# Reading a minibinder's interface with VirB7

The target is VirB7, a putative type IV secretion system lipoprotein from Aeromonas.

Target sequence: MQKILFLFVSMLSLAGCAQIQHYKDYSKAFHQPQTVYVGGEIYAVNKTRDLPNVFGKADLYGGKVQEGMSELRFMGFDSDGMAVLRFTDVKIQSNESVFTRYGRNSVVANTNSFSTLNVNNYSAVGTTNSNTVVTQYQKPEAQVYALLPNTAEFKFNPADKKLKMDGVTIEILEVGSNSMSYRLSES

Starting 65-residue minibinder: ELLRMTLDPDPDGFLRVRVVVDDPDFSRERVLAFLRRIFDFDDDPEVFVRRDGNQIHFYFRFRLR

Computed backbone of the complex, before any changes:
Amino acid sequence: MQKILFLFVSMLSLAGCAQIQHYKDYSKAFHQPQTVYVGGEIYAVNKTRDLPNVFGKADLYGGKVQEGMSELRFMGFDSDGMAVLRFTDVKIQSNESVFTRYGRNSVVANTNSFSTLNVNNYSAVGTTNSNTVVTQYQKPEAQVYALLPNTAEFKFNPADKKLKMDGVTIEILEVGSNSMSYRLSES
Amino acid sequence: ELLRMTLDPDPDGFLRVRVVVDDPDFSRERVLAFLRRIFDFDDDPEVFVRRDGNQIHFYFRFRLR
């Protein structure tokens, strides 16, 4: 009983020190036959990671930061029967943290004991007319921007059946005149 | 600039990639950086480069992990 409870408590303690993990959220189901028509999306994925705390560990409230997205589209077949695919990859750079997301603006204002103060980072505020100290910090603002997209046109022979890219495997099941049946799986 | 690629997987887990760019001065390093964002492969793939008019062709072969 005590050994089992100790192991359970120990496992919970390790979760509190979790490292930053990366996540992918796909627009399409995996392991199921699907059909795409010319101009259609084969998959899209949103890529996120854990919001870092002040120690560089995962946010205890499960906050996430976007780190990129990618998309693969079916553009049809060329004259040689090659599948023409268009891949777009967007990397998002962010320095967002628990500090920039959950932090508060600071206000210090008084003619005698309380002043309004605007700062780019967190600052302390206090009142001098009473025992009450009102401390609010102007949180730092995160810088979040998308890098210019990387776009490529892929030609792929559907007779090869499988294409492994971007952390997925795309299996070609059937080929129509303006369509392609496929299945996604994890790489 | 649009990268046009032909992907040719083989049975041994290698991927052959032909990249065509409409800029004969396009760098190999830019193409390689893009490939590493898409594909997971070991370092130092062999590359052959051929200029053809105002295009440059890159031929890569690497093992997917």

The site lies mostly on the target's strands, around Phe87 and the stretch from Thr151 to Asp166. Every structure and outcome here is computed, not measured. Each variant swaps binder residues in the template, the best design so far.

## Variant 1

Q: What happens with Leu7Tyr and Phe39Leu?

A: The modelled interface deteriorates, so the template stays. On the binder's first strand, Tyr7 keeps leucine's contacts, reaches target Phe156 and hydrogen-bonds to target Lys164's backbone. Loop residue 39 still touches target Met165, but binder Ile38 no longer does. That loss may matter, though neither swap is tested alone.

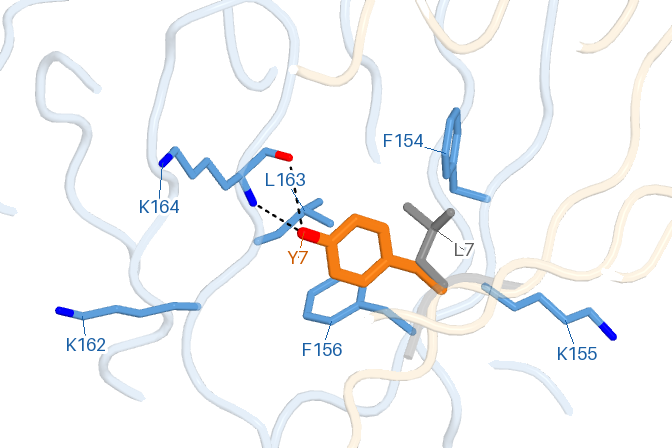
Leu7Tyr near target Phe154, Phe156 and Lys164, with the old side chain gray, the new orange and target residues blue. Only one of the repeated predictions is pictured each time, with dashes for its possible hydrogen bonds; a bond that most other predictions lack is treated as absent in the text.

## Variant 2

Q: How do Met5Leu and Leu64Glu fare?

A: The modelled interface improves, and both enter the template. Leu5, on the first strand, gives up target Ala152 but retains packing on target Phe154 and backbone hydrogen bonds with target Glu153 and Lys155. Binder Phe39 gains Phe154, while binder Leu7 loses target Leu163. Loop position 64 only grazes target Lys164 either way. Less flexible leucine may suit Phe154, but the credit cannot be divided.

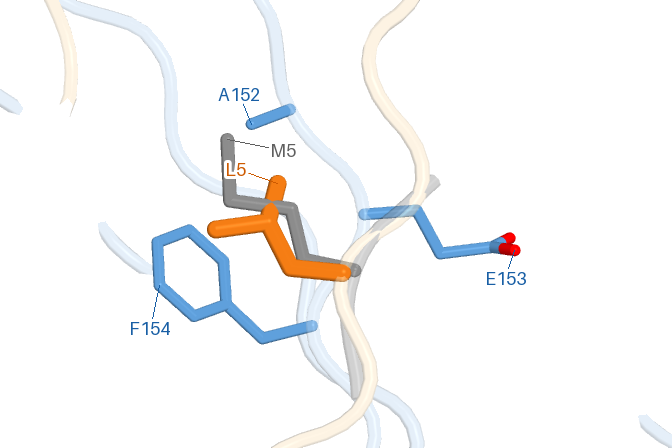
Met5Leu beside target Ala152, Glu153 and Phe154.

## Variant 3

Q: What does Ile38Val do?

A: It improves the modelled interface and is carried forward. On the binder's first helix, both side chains rest against target Phe87, Phe154 and Met165, while the backbone hydrogen-bonds to target Asp166. Unchanged contacts leave the gain unexplained; smaller valine may fit this hydrophobic patch more comfortably.

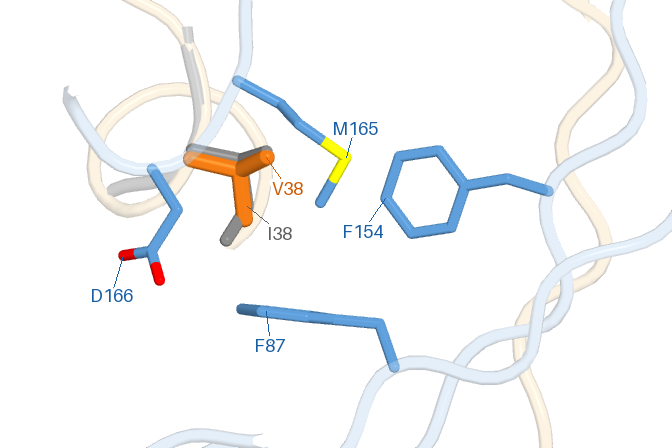
Ile38Val among target Phe87, Phe154, Met165 and Asp166.

## Variant 4

Q: What follows from Leu2Lys with Leu7Phe?

A: The modelled interface deteriorates sharply, and both are dropped. Loop residue Leu2 lay against target Thr151 and Ala152, and Leu7 against target Phe154; now the binder cannot be placed reliably. Added charge or added bulk could be responsible.

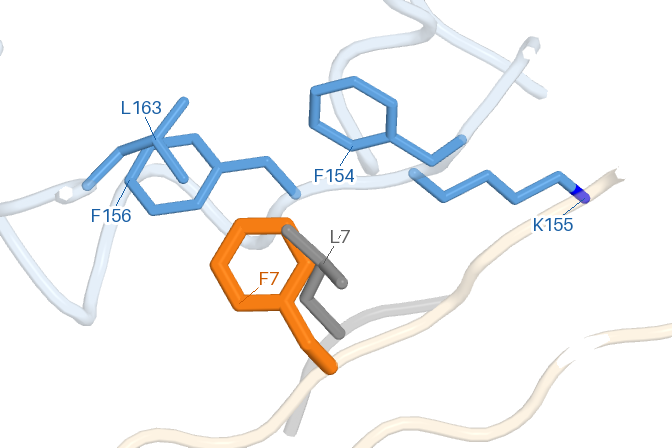
Leu7Phe with target Phe154, Lys155, Phe156 and Leu163.

## Variant 5

Q: What is the effect of Leu5Gln?

A: The modelled interface deteriorates greatly, so leucine stays. Gln5 holds neither the backbone bonds nor the packing on target Phe154. The binder shifts, its Val17 meeting Phe154 and its Arg18 pairing with target Glu153. A polar amide apparently cannot replace this hydrophobic anchor.

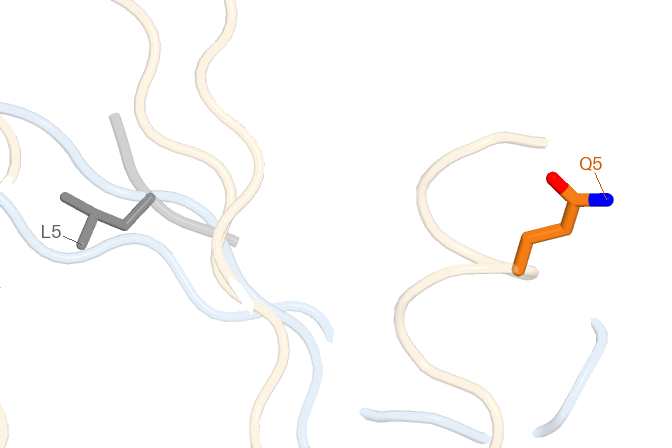
Leu5Gln, with the old binder laid onto the new pose and no target residue close enough to draw.

## Variant 6

Q: How does Thr6Asn turn out?

A: The modelled interface deteriorates, and threonine remains. Thr6 brushes target Met82 and Lys155, whereas Asn6 brushes only Lys155; binder Leu7 regains target Leu163. These faint changes explain little, but branched threonine generally favors strands more than asparagine does.

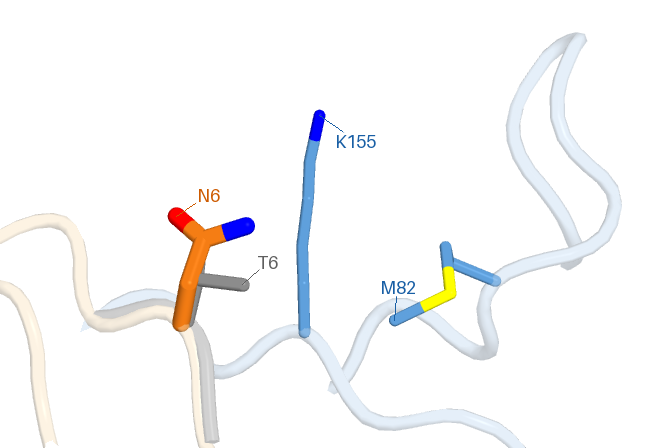
Thr6Asn near target Met82 and Lys155.

## Variant 7

Q: What comes of Glu1Tyr and Arg4Tyr?

A: A steep deterioration of the modelled interface rules out the pair. Terminal Glu1 scarcely met target Thr151, while strand residue Arg4 lay against target Glu153. With the tyrosines, no dependable pose emerges. Losing positive charge beside that glutamate is one possible cause.

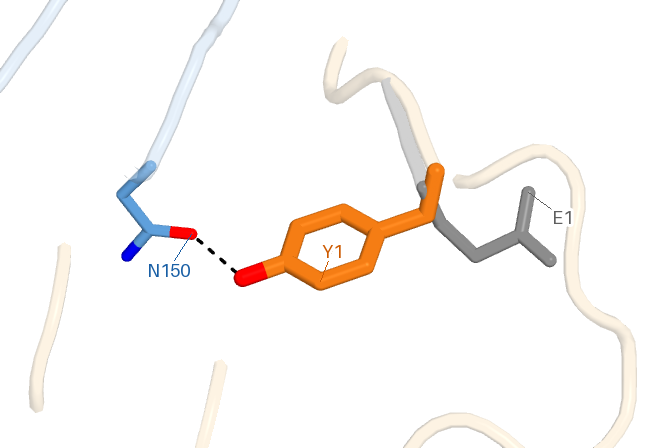
Glu1Tyr near target Asn150.

## Variant 8

Q: What do Arg37Phe and Val38Ile do together?

A: The modelled interface is about the same, and the template stands. Helix residue 37 trades a salt bridge with target Asp89, and an unfavorable approach to target Lys91, for packing on target Phe87 and Asp89. Ile38 keeps valine's partners. Since valine was preferred earlier, the swaps may offset each other.

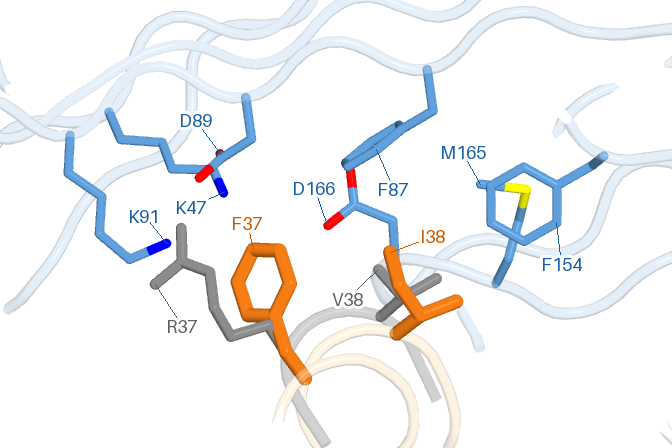
Arg37Phe and Val38Ile facing target Phe87, Asp89, Lys91 and Phe154.

## Variant 9

Q: What results from Leu3Met with Pro9Tyr?

A: The modelled interface improves, making this the template. Loop residue 3 keeps its backbone bond to target Glu153 but loses that to target Thr151. On the first strand, Tyr9 retains proline's contact with target Asp160 and adds target Phe156. Binder Arg37 gains a salt bridge to target Asp166, though it nears like-charged target Lys47. The added aromatic packing plausibly helps, but is not isolated.

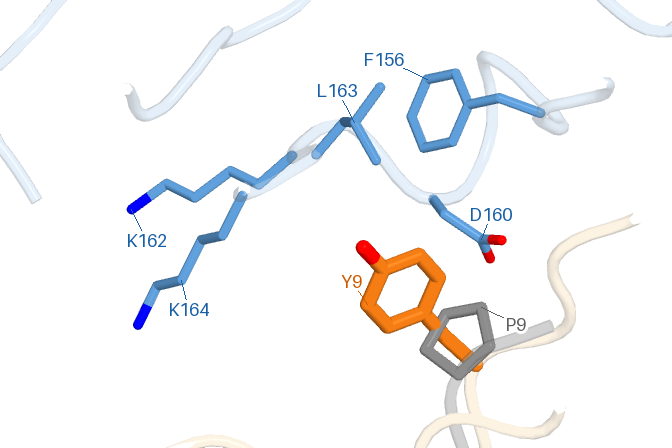
Pro9Tyr beside target Phe156 and Asp160.

## Variant 10

Q: How do Met3Leu and Arg28Leu perform?

A: The modelled interface deteriorates markedly, and neither is kept. Residue 3 still bonds to target Glu153's backbone, and helix position 28 has no stable target contact before or after. Binder Arg37 loses its bridge to target Asp166, while binder Leu7 and Phe39 gain packing. The contacts do not explain so large a decline.

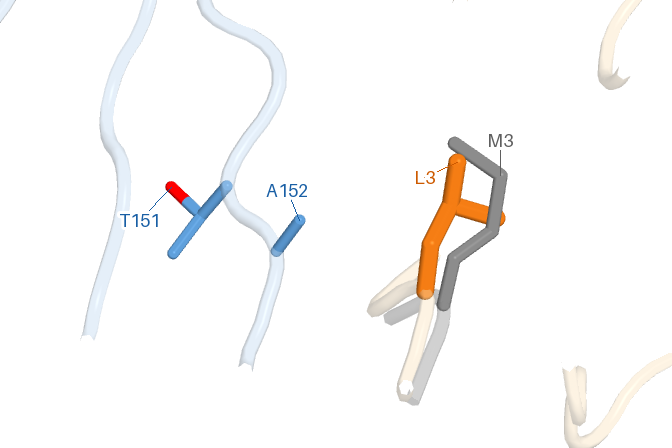
Met3Leu near target Thr151 and Ala152.

## Variant 11

Q: What about Leu7Tyr with Tyr9Phe?

A: The modelled interface deteriorates severely, leaving the template in place. Leu7 touched target Phe154, and Tyr9 target Phe156 and Asp160; the variant has no trustworthy pose. A ring at position 7 may crowd the strand, although Tyr9's lost hydroxyl could also matter.

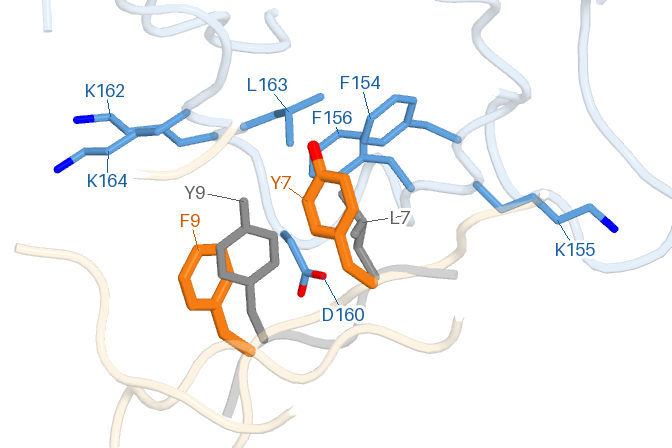
Leu7Tyr and Tyr9Phe laid onto the earlier design's pose, near target Phe154, Phe156 and Asp160.

## Variant 12

Q: Where do Leu2Tyr and Leu5Asn lead?

A: To a large deterioration of the modelled interface, so both are discarded. Tyr2 keeps target Thr151 but loses target Ala152. Asn5 preserves leucine's contacts and adds a hydrogen bond to target Glu153's backbone. Yet binder Tyr9 loses target Phe156, and binder Arg37 loses target Asp166. The extra bond may not repay placing a polar group against target Phe154.

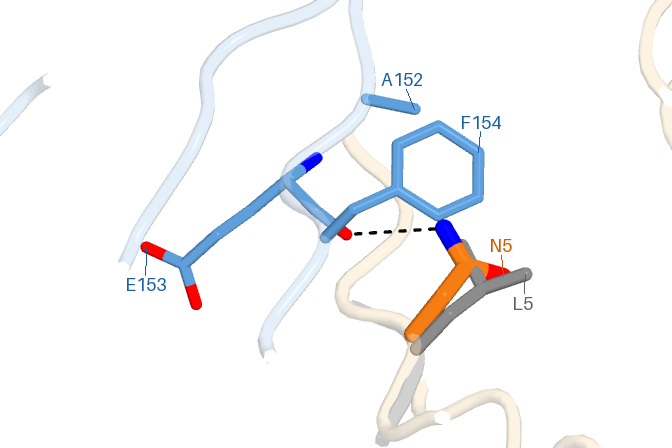
Leu5Asn beside target Ala152, Glu153 and Phe154.

## Variant 13

Q: What does Phe58Trp bring?

A: The modelled interface is essentially unchanged, and phenylalanine stays. On the binder's fourth strand, neither ring makes lasting contact with the target, which probably explains the indifference.

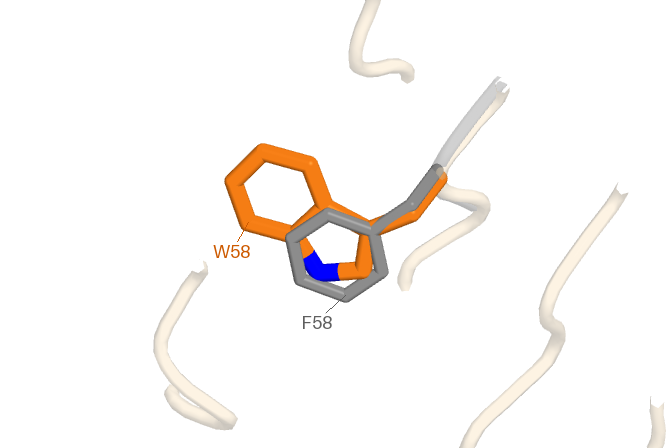
Phe58Trp, with no target residue close enough to draw.

## Variant 14

Q: What happens with Leu2Met and Met3Leu?

A: The modelled interface holds roughly level, and the template is retained. Met2 keeps target Thr151 but loses target Ala152, while Leu3 maintains the backbone bond to target Glu153. Leu3 is tolerated here, suggesting that Arg28Leu drives the decline in variant 10.

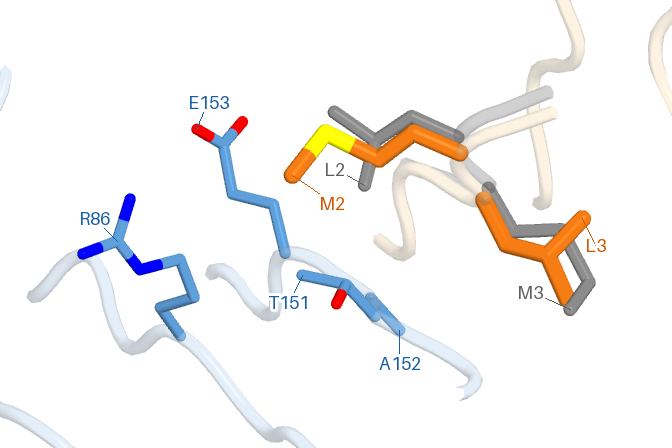
Leu2Met and Met3Leu near target Thr151, Ala152 and Glu153.

## Variant 15

Q: How do Met3Lys and Leu5Ser fare?

A: The modelled interface deteriorates drastically, and neither carries forward. Both positions bonded to target Glu153's backbone, and Leu5 covered target Phe154; now no convincing pose forms. Small, polar serine probably covers that ring poorly, though lysine may contribute.

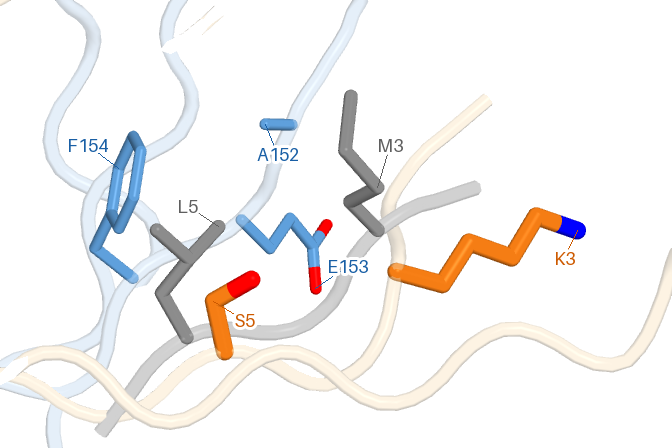
Met3Lys and Leu5Ser with target Ala152, Glu153 and Phe154.

## Variant 16

Q: What is the effect of Phe34Val with Arg37Glu?

A: The modelled interface deteriorates heavily, so the template remains. Helix residue Phe34 nestled against target Phe87, Ala152 and Phe154, whereas Val34 makes no consistent contact. Glu37 exchanges salt bridges with target Asp89 and Asp166 for one with target Lys91, and sits near like-charged Asp89. Lost packing and charge repulsion may both count.

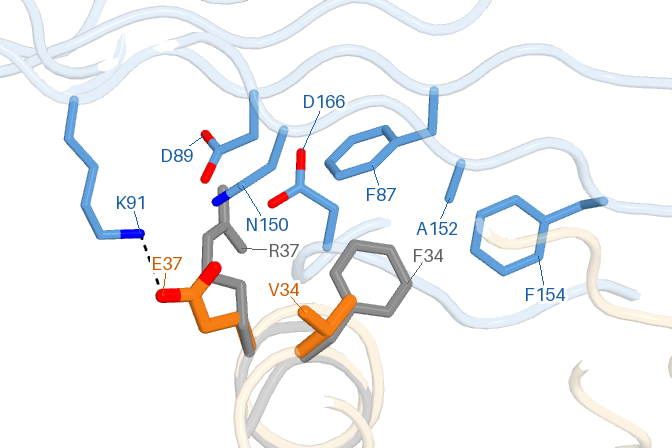
Phe34Val and Arg37Glu facing target Phe87, Asp89, Lys91 and Phe154.

## What this target wants

The best design is variant 9, carrying Leu3Met, Met5Leu, Pro9Tyr, Ile38Val and Leu64Glu. Its modelled interface is confidently predicted and much improved over the start.

Final sequence: ELMRLTLDYDPDGFLRVRVVVDDPDFSRERVLAFLRRVFDFDDDPEVFVRRDGNQIHFYFRFRER

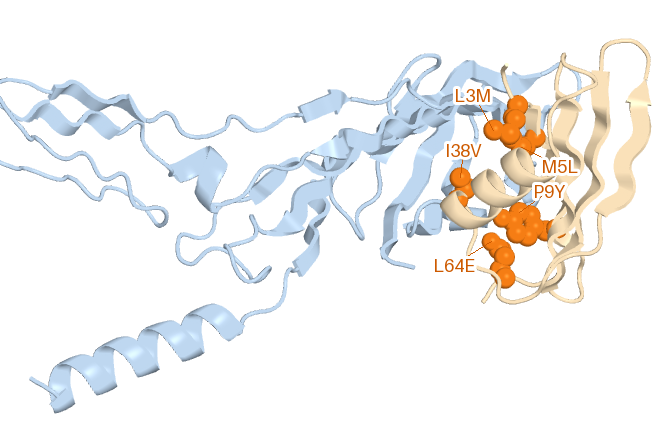
The whole final complex, with the target pale blue, the binder pale orange and side chains that differ from the start as orange spheres.

The predictions favor a binder whose positions 3, 5 and 7 pair through the backbone with target Glu153 and Lys155, and whose hydrophobic side chains surround target Phe154. On that strand they favor leucine at 5 and 7, threonine at 6 and, tentatively, tyrosine at 9 against target Phe156. Leucine or methionine appears acceptable at 2 and 3.

From the helix, they favor Phe34 and compact Val38 against target Phe87 and Phe154, with Phe39 alongside. Binder Arg37 complements target Asp89 and Asp166, although phenylalanine may serve there.

The clearest thing to avoid is a polar side chain at binder position 5. Rings at 7, shrinking 34, an acid at 37, and replacing Arg4 or Arg28 are also suspect, but that evidence comes only from paired swaps.